How does a small helical protein grip a surface where greasy side chains lie among charged and polar ones? This site on peroxyureidoacrylate/ureidoacrylate amidohydrolase RutB poses that problem: covering hydrocarbon is favorable, but taking water from a polar group is costly unless it finds a new partner.

The target sequence: MAIPTYSTDVSALVLVDVLNDFLAEDGKINSLIREQIENVGLIENLLRLLSGARAASLPIFYAPHGLHEHSFDDVKYVPVRMQGAMQNHIFWEGEYGSDFYEPLRPHDGDTVVGRHRTFNAFMGTDLDAQLKKRGIEKVILAGLTSHTCVEGTGRHATEAGYHLTFLKDAVAEFTPVAHKMAVEISYPTFGHEVLTVDQFLASVRQSGQ

The starting minibinder, 66 residues long: MTEEEENRERIEEARRILEAADRNGESLSPEDYDDVSILLVELFWRAAGNPEVRYLVRLWERVNRR

Co-folded model of the target and the binder:
């Protein structure tokens, strides 16, 4: 089946949760995910993705997680995973763990959207508004983690009417079983395409090409 | 079973597997890796602040560095 064309006029990379708590050796949850990050080659693949996307002038959006003391004041039923994140100060605003991992940092011209607090970069943020403002129709997802924020953001994107591409070698997960289920079952179910970074980059077309 | 009882069982199972691997100087089998990774992730979120969880994460790091 032919891979679609990704015109830079209507296509954007959305990079989810590339933060120090996940990716830095001294990040609070790095030790739980580090081996899987290495097995995927995640950092190298994301660097190649960003380099190729920038060379093609593809719009890039950064969608960071972030928590603070009042993140769930308005929520009656806080999920256990978020209760643990609050207690451990995971992605805590104002702390190193919530900063972007330096090698993957936003550059001038990139968009950084508002912080999300659960499993969906759209909910309670300006992501949809920013994508619509740029005329985006096709969303390409990469980042962390495979079956949570990446998948949750992707499910929202498809239901919101975007063409959705998951990059299967540019996501990582705490456990091999959760990663496999996300990549092999969830992504083909919710996404229009599941590609590698190299397949995607080969299909990007600049305006006027 | 209460969440505290479930966490106690998670700790005991993870400890048994990790301490055996450490004692024997062996890498975890793929099945044991999957089992322990799930247990530790659940414990990290559910039993925040439990010093036993910190011990198990350190042991996990040591076993996986082989």
């Amino acid at each position: 089946m032919a891979i679609p064309t990704y015109s830079t006029d209507v296509s954007a990379l959305v990079l989810v949760d590339v933060l120090n708590d996940f990716l830095a050796e001294d990040g609070k949850i790095n030790s739980l995910i580090r081996e899987q990050i290495e097995n995927v080659g995640l950092i190298e693949n994301l660097l190649r993705l960003l380099s190729g996307a920038r060379a093609a002038s593809l719009p890039i959006f950064y969608a960071p997680h972030g928590l603070h003391e009042h993140s769930f004041d308005d929520v009656k039923y806080v999920p256990v995973r978020m209760q643990g994140a609050m207690q451990n100060h995971i992605f805590w605003e104002g702390e190193y763990g919530s900063d972007f991992y330096e090698p993957l940092r936003p550059h001038d011209g990139d968009t950084v959207v508002g912080r999300h607090r659960t499993f969906n970069a759209f909910m309670g943020t300006d992501l949809d508004a920013q994508l619509k403002k740029r005329g985006i129709e096709k969303v390409i997802l990469a980042g962390l983690t495979s079956h949570t924020c990446v998948e949750g953001t992707g499910r929202h994107a498809t239901e919101a009417g975007y063409h959705l591409t998951f990059l299967k070698d540019a996501v990582a997960e705490f456990t091999p079983v959760a990663h496999k289920m996300a990549v092999e079952i969830s992504y083909p179910t919710f996404g229009h395409e599941v590609l590698t970074v190299d397949q995607f980059l080969a299909s990007v077309r600049q305006s006027g090409q | 079973m209460t969440e505290e009882e479930e966490n106690r069982e998670r700790i005991e199972e993870a400890r048994r597997i990790l301490e055996a691997a450490d004692r024997n100087g062996e890498s975890l089998s793929p099945e044991d890796y999957d089992d322990v990774s799930i247990l530790l992730v659940e414990l990290f979120w559910r039993a925040a602040g439990n010093p036993e969880v910190r011990y198990l994460v350190r042991l996990w790091e040591r076993v996986n560095r082989r």

All structures and binding effects here are computed, not measured. Target residues are marked as RutB's, and all others belong to the binder. Each variant is built from, and compared with, the best design so far.

## Positions 34 and 46

What does p.Asp34Glu + p.Arg46Gln do in helix 2, where Asp34 grazes RutB's Pro176 and Arg46 rests on RutB's Val80? Predicted affinity decreases, so the starting design stays. Glu34 reaches RutB's Val177 and Gln46 keeps arginine's contact, but Ser37 leaves RutB's Thr175. That loss, or the shift toward negative charge, may be responsible.

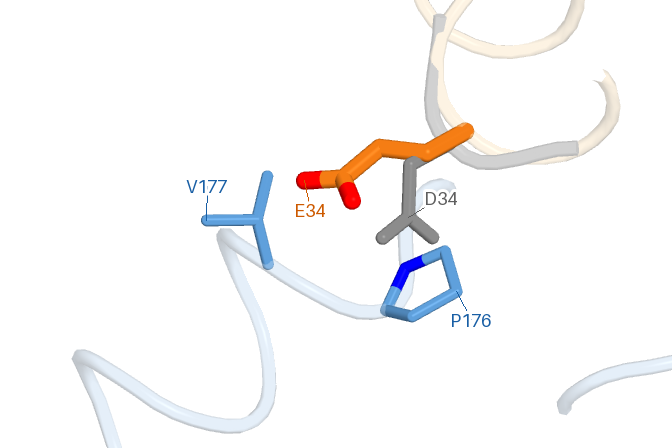
p.Asp34Glu beside RutB's Pro176 and Val177, with the old side chain gray, the new one orange and target residues blue. Throughout, dashed lines are the polar contacts of just the one model drawn; the text goes by what most predictions agree on, which may be fewer bonds.

## Positions 48 and 61

Ala48, in a loop, touches RutB's Gln87, while Glu61 in helix 3 hydrogen-bonds to RutB's Ser31. How does p.Ala48Asn + p.Glu61Asp fare? This variant is expected to be a stronger binder, and both replacements carry forward. Asn48 hydrogen-bonds to RutB's Asn88 as Phe44's backbone stops doing so. The shorter Asp61 trades its hydrogen bond for a salt bridge with RutB's Arg34. Either new pairing could explain the gain.

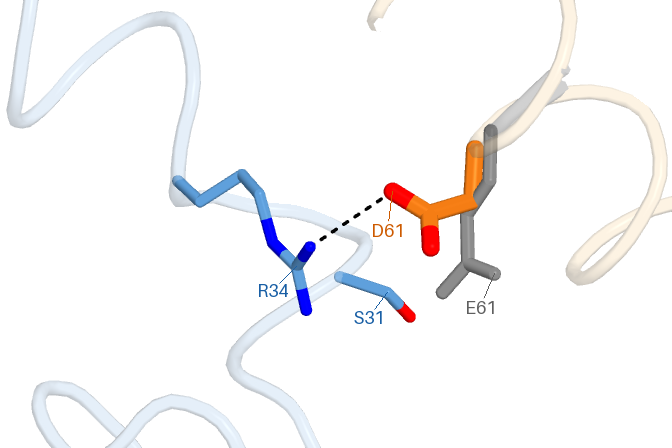
p.Glu61Asp with RutB's Ser31 and Arg34.

## Positions 38 and 57

Ile38 lies against RutB's Thr175 and Val177, and Val57 against RutB's Leu32. What follows from p.Ile38Thr + p.Val57Ile? Predicted affinity decreases, and the pair is dropped. Ile57 keeps valine's partner, but the smaller, more polar Thr38 only skims its neighbors, and Ser37 loses its contact. Thinner packing may be the cost in this setting.

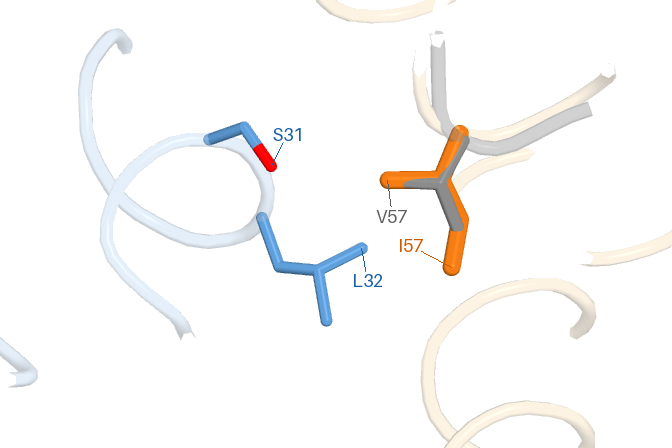
p.Val57Ile near RutB's Ser31 and Leu32.

## Positions 34 and 57

What about p.Asp34Gln + p.Val57Ile, with Asp34 hardly reaching RutB's Pro176 and Val57 on RutB's Leu32? Predicted affinity increases, making this the best design so far. The longer Gln34 lies against RutB's Val177 and hydrogen-bonds to its backbone, though Ile38 loses touch with that residue. Ile57 offers its hydrophobic partner an extra carbon. Both replacements may contribute.

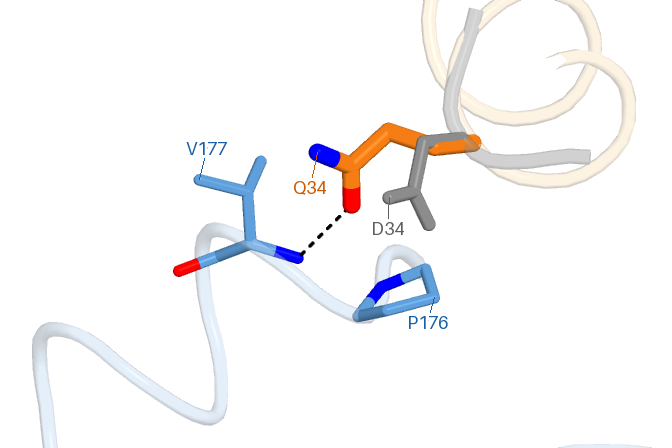
p.Asp34Gln beside RutB's Pro176 and Val177.

## Positions 33, 44, 45 and 65

Tyr33 contacts RutB's Glu35, Gln36 and Pro176. Phe44 nestles among RutB's Ile29, Leu32, Asn88 and Ile90, and Trp45 covers RutB's Ile29, Arg81, Gly84, Ala85 and Phe174. Arg65 forms a salt bridge with RutB's Glu25. What happens with p.Tyr33Gln + p.Phe44Asn + p.Trp45Tyr + p.Arg65Gly?

A much weaker binder is expected, and nothing is kept. The binder docks differently: Gln33 and Gly65 have no lasting contacts, Asn44 makes a backbone hydrogen bond with RutB's Arg81, and Tyr45 meets RutB's Ile29, Leu32, Arg81 and Phe174. Lost aromatic packing and the missing salt bridge are plausible causes.

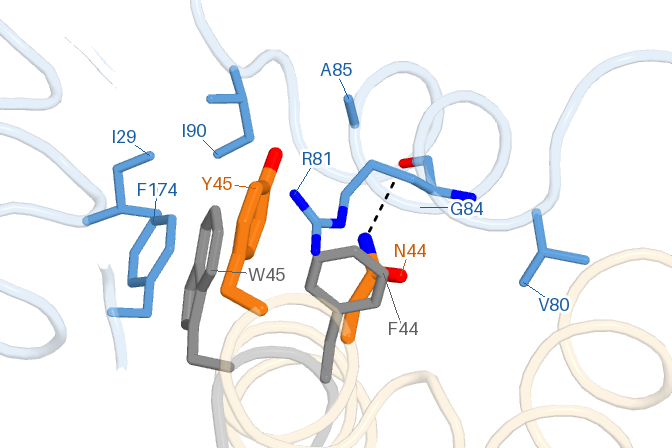
p.Trp45Tyr and p.Phe44Asn near RutB's Ile29, Arg81 and Phe174, with the old binder overlaid on the new pose.

## Positions 40 and 46

Leu40 brushes RutB's Leu32, and Arg46 leans on RutB's Val80. Where does p.Leu40Phe + p.Arg46Met lead? Predicted affinity decreases sharply, and both are discarded. Phe40 makes fuller contact, but Met46 disengages, Ser37 leaves RutB's Thr175 and Asn48 loses its hydrogen bond. These losses apparently outweigh the added packing.

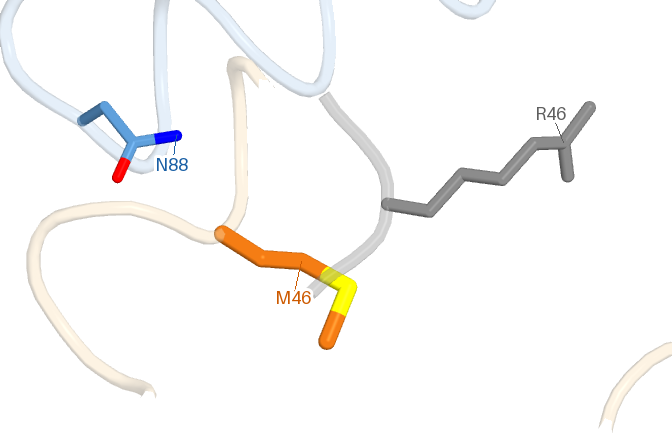
p.Arg46Met and RutB's Asn88, with the old binder overlaid on the new pose.

## Positions 34 and 62

Gln34 bonds to the backbone of RutB's Val177, while Arg62 has no regular target partner. What comes of p.Gln34Glu + p.Arg62Lys? Predicted affinity is essentially unchanged, and neither is adopted. Glu34 keeps the bond and adds contact with RutB's Pro176, while Lys62 stays unengaged. Reach seems to matter more than charge at 34, which casts suspicion on Gln46 in the first variant.

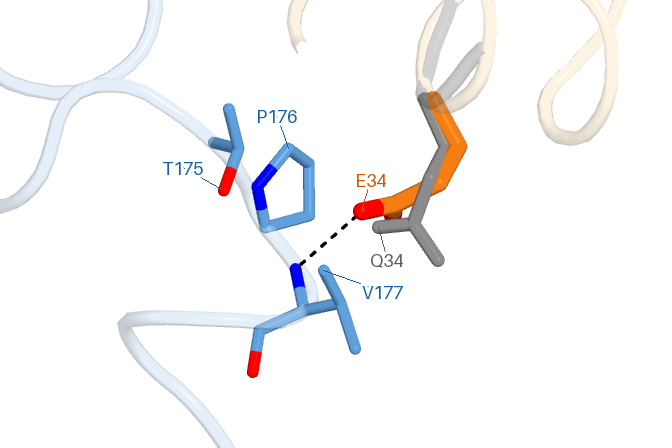
p.Gln34Glu with RutB's Thr175, Pro176 and Val177.

## Positions 44 and 65

What does p.Phe44Glu + p.Arg65Gly do, given Phe44's largely hydrophobic surroundings and Arg65's bridge to RutB's Glu25? The variant is expected to be a far weaker binder and is set aside. It cannot be placed reliably on the target, so its contacts are unknown. Burying a carboxylate while giving up a salt bridge would probably be costly.

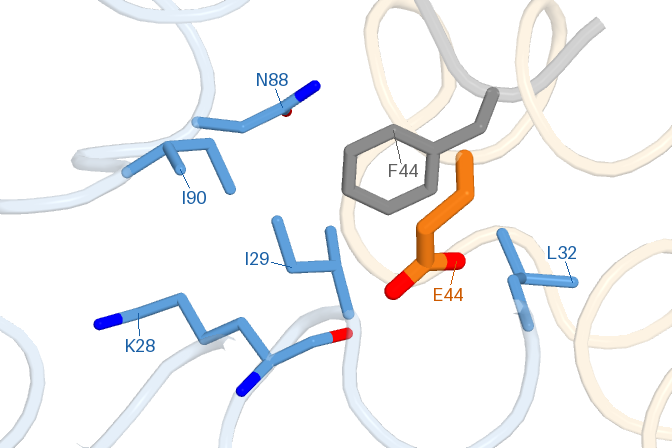
p.Phe44Glu with RutB's Ile29, Leu32, Asn88 and Ile90.

## Positions 27, 38, 48 and 60

Ser27, in a loop, has no settled contact. Ile38 touches RutB's Thr175, Asn48 bonds to RutB's Asn88, and Trp60 bonds to the backbone of RutB's Ser31. How does p.Ser27Arg + p.Ile38Thr + p.Asn48Gly + p.Trp60Phe turn out?

Predicted affinity increases, and all four carry forward. Arg27 forms a salt bridge with RutB's Glu35, and Phe60 settles on RutB's Leu32. Thr38 and Gly48 make only glancing contact, and Ser37 lets go. The new charge pair and hydrophobic packing may more than repay those losses.

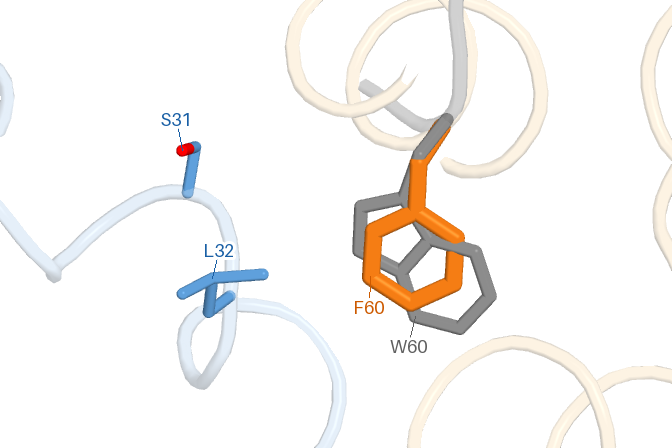
p.Trp60Phe beside RutB's Ser31 and Leu32.

## Positions 45 and 48

Trp45 now spans RutB's Arg81, Gly84, Ala85 and Phe174, while Gly48 skims RutB's Asn88. What is the effect of p.Trp45Ser + p.Gly48Tyr? A weaker binder is expected, so neither stays. Ser45 scarcely reaches the surface, and Tyr48 rests on RutB's Asn88. The cost could come from losing the indole ring or from putting a bulky residue in place of a flexible loop glycine.

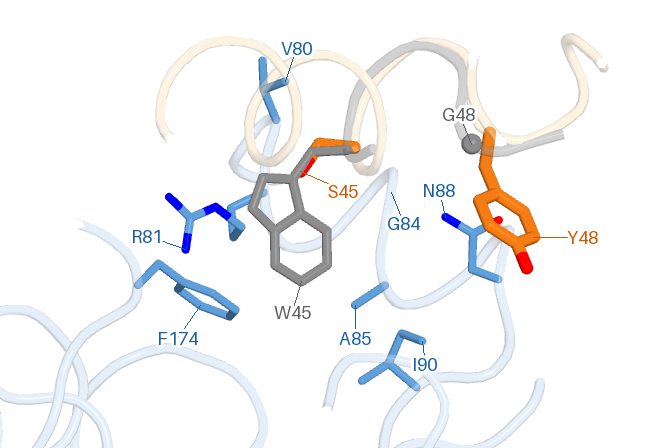
p.Trp45Ser and p.Gly48Tyr near RutB's Arg81, Gly84, Asn88 and Phe174.

## Positions 40 and 65

Leu40 grazes RutB's Leu32, and Arg65 pairs with RutB's Glu25 despite lying near RutB's positive Arg34. What does p.Leu40Lys + p.Arg65Glu bring? Predicted affinity decreases steeply, and the pair is dropped. Lys40 puts a charged side chain against the target leucine, while Glu65 loses the bridge without forming another. Either could hurt, as could the accompanying loss of Gln34's hydrogen bond and Phe60's packing.

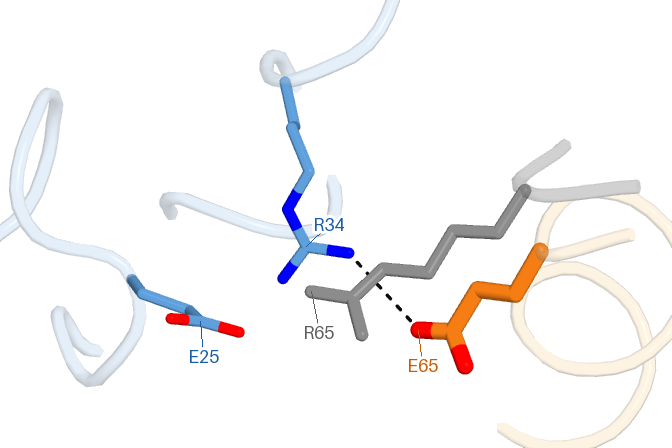
p.Arg65Glu with RutB's Glu25 and Arg34.

## Positions 57 and 61

How does helix 3 take p.Ile57Tyr + p.Asp61Glu, where Ile57 meets RutB's Leu32 and Asp61 engages RutB's Ser31 and Arg34? The result is expected to be a much weaker binder and is not kept. Tyr57 retains its partner, and Glu61 keeps the salt bridge but leaves the serine. These modest changes hardly explain the drop, although tyrosine may fit awkwardly.

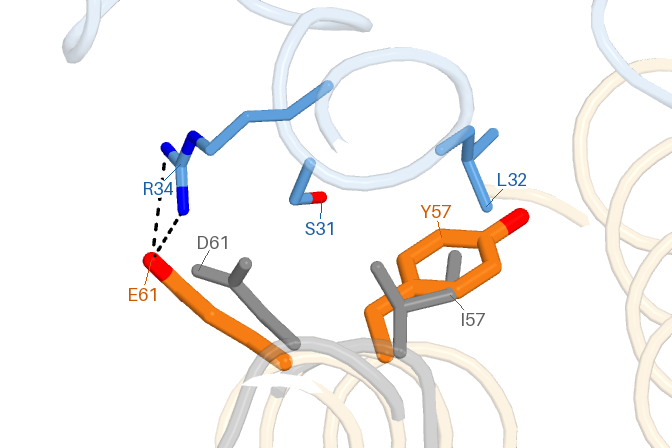
p.Asp61Glu and p.Ile57Tyr beside RutB's Ser31, Leu32 and Arg34.

## Positions 44 and 64

Phe44 sits among RutB's Ile29, Leu32, Asn88 and Ile90, and Asn64 just reaches RutB's Glu35. What about p.Phe44Tyr + p.Asn64Asp? Predicted affinity decreases greatly, and both are discarded. Tyr44 keeps those neighbors and adds a backbone hydrogen bond with RutB's Asn88, but its hydroxyl may be costly to bury. Asp64 presses against the target glutamate, where like charges probably repel.

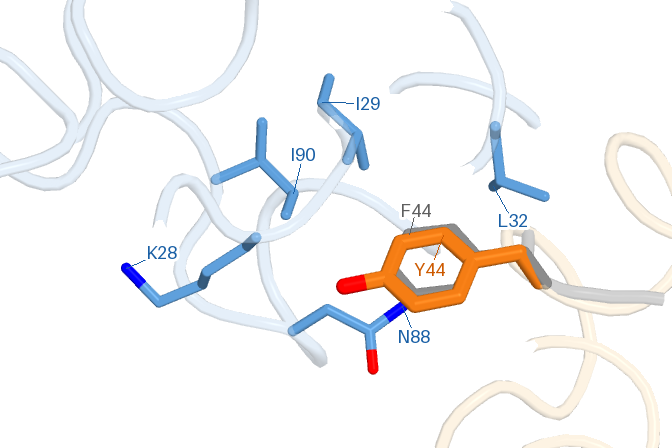
p.Phe44Tyr among RutB's Ile29, Leu32, Asn88 and Ile90.

## Positions 57 and 60

Ile57 and Phe60 share RutB's Leu32. What changes with p.Ile57Trp + p.Phe60Met? A far weaker binder is expected, so the best design so far stands. Trp57 spreads over RutB's Lys28, Ser31 and Leu32 and hydrogen-bonds to the serine, but Met60 finds no stable partner and Arg65's bridge breaks. The large ring may gain its contacts at its neighbors' expense.

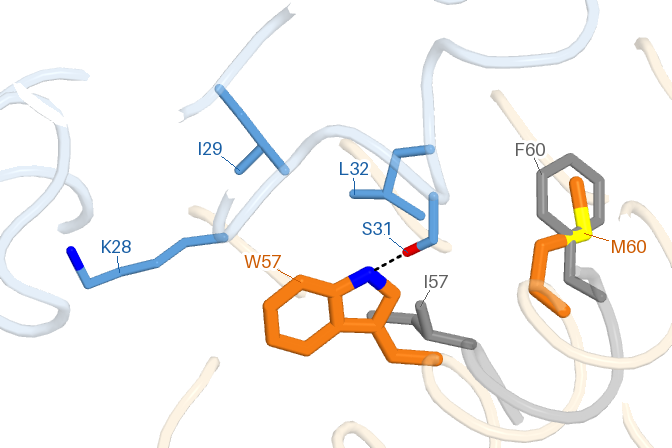
p.Ile57Trp and p.Phe60Met with RutB's Lys28, Ile29, Ser31 and Leu32.

## Positions 27 and 45

Arg27 pairs with RutB's Glu35, and Trp45 covers the patch around RutB's Gly84. Where does p.Arg27Trp + p.Trp45Asp lead? Predicted affinity decreases sharply, and neither is retained. Trp27 has no lasting contact, while Asp45 gives up most of the packing but bridges to RutB's Arg81. That bridge seemingly cannot offset the one lost at 27 and the cost of partly dehydrating aspartate.

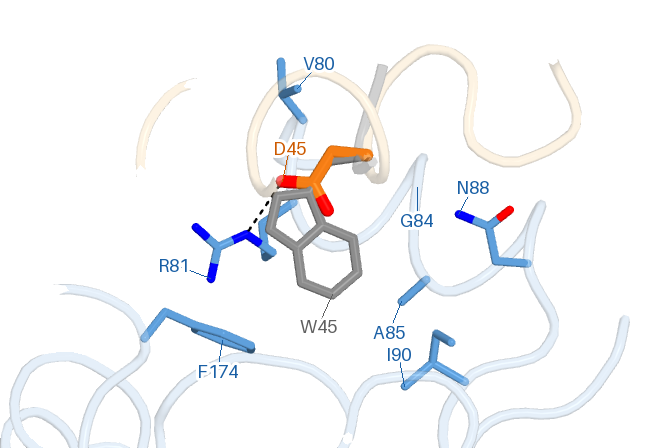
p.Trp45Asp near RutB's Arg81, Gly84, Ala85 and Phe174.

## Positions 38 and 61

What follows from p.Thr38Asn + p.Asp61Asn, with Thr38 brushing RutB's Thr175 and Asp61 bridging to RutB's Arg34? This variant is expected to be a weaker binder and is left behind. Asn38 remains marginal, and Asn61 still touches RutB's Ser31 but lacks the salt bridge. The missing charge is the likelier cause.

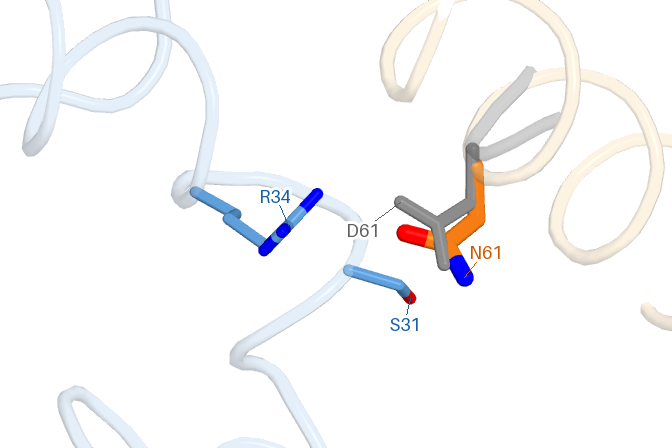
p.Asp61Asn beside RutB's Ser31 and Arg34.

## Positions 44, 46, 49 and 61

Phe44 occupies its hydrophobic patch, Arg46 touches RutB's Val80, Gly49 skims RutB's Asn88, and Asp61 pairs with RutB's Arg34. How does p.Phe44Tyr + p.Arg46His + p.Gly49Asp + p.Asp61Asn fare?

Predicted affinity decreases greatly, and none carries forward. The first three positions keep their neighbors, and Asn61 exchanges the salt bridge for hydrogen bonds. Phe60's packing and Arg65's bridge also disappear. Tyr44 has now appeared in two large drops, which suggests a poor fit without proving it.

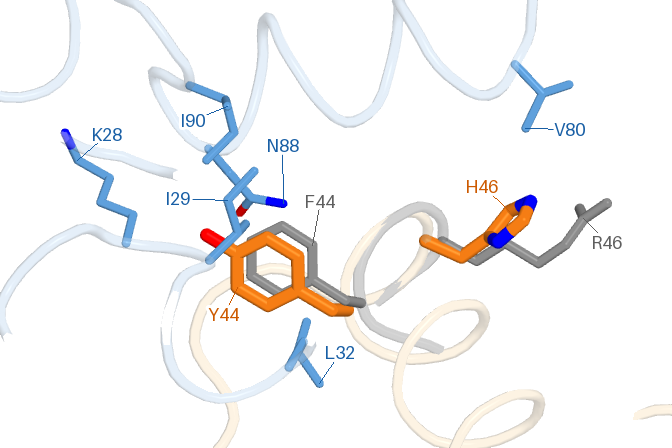
p.Phe44Tyr and p.Arg46His with RutB's Ile29, Leu32, Val80 and Asn88.

## Positions 27 and 45 again

With Arg27 bridging to RutB's Glu35 and Trp45 spanning RutB's Arg81, Gly84, Ala85 and Phe174, what does p.Arg27Lys + p.Trp45Ser do? Predicted affinity holds roughly steady, and the best design so far stays. Lys27 preserves the bridge, Ser45 makes only faint contact, and Leu40 settles against RutB's Leu32. Trp45 thus seems less essential than it looks, pointing to Tyr48 as the liability in the earlier Ser45 variant.

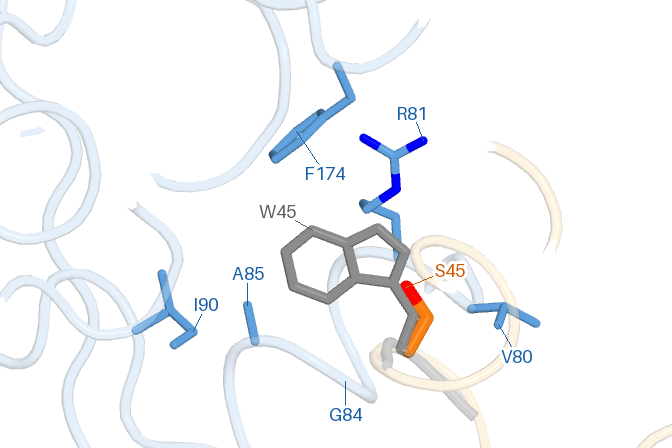
p.Trp45Ser near RutB's Val80, Arg81, Gly84 and Phe174.

## What RutB wants from a binder

The best design overall carries p.Ser27Arg + p.Asp34Gln + p.Ile38Thr + p.Ala48Gly + p.Val57Ile + p.Trp60Phe + p.Glu61Asp. Its interface is modelled with confidence, and it is expected to be a far stronger binder than the starting design.

Its sequence: MTEEEENRERIEEARRILEAADRNGERLSPEDYQDVSTLLVELFWRAGGNPEVRYLIRLFDRVNRR

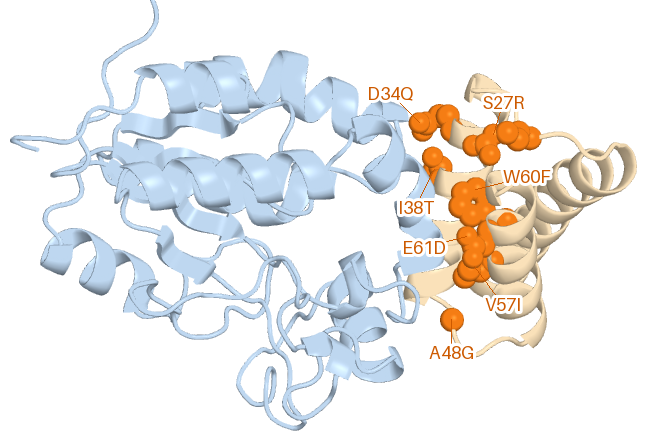
The final complex, with RutB pale blue, the binder pale orange and side chains that differ from the start as orange spheres.

Because replacements always come in groups, preferences at single positions are inferences. The predictions favor a hydrophobic center, with Phe44 among RutB's Ile29, Leu32 and Ile90, and Ile57 and Phe60 closing around the same leucine. Around it they favor complementary charges: arginine or lysine at 27 for RutB's Glu35, aspartate at 61 for RutB's Arg34, and arginine at 65 for RutB's Glu25.

Along helix 2, glutamine or glutamate at 34 reaches the backbone of RutB's Val177, and Arg46 appears worth keeping against RutB's Val80. Tyr33 bonds to RutB's Gln36, while Val41 and Trp45 cover RutB's Phe174, although serine can be tolerated at 45.

The predictions disfavor variants that make 44 more polar, put large aromatics at 57, swap Leu40 for lysine or phenylalanine, place an acid at 64, or break the salt bridges. Several of these add contacts yet lower predicted affinity, so a new contact has to be weighed against those it disturbs.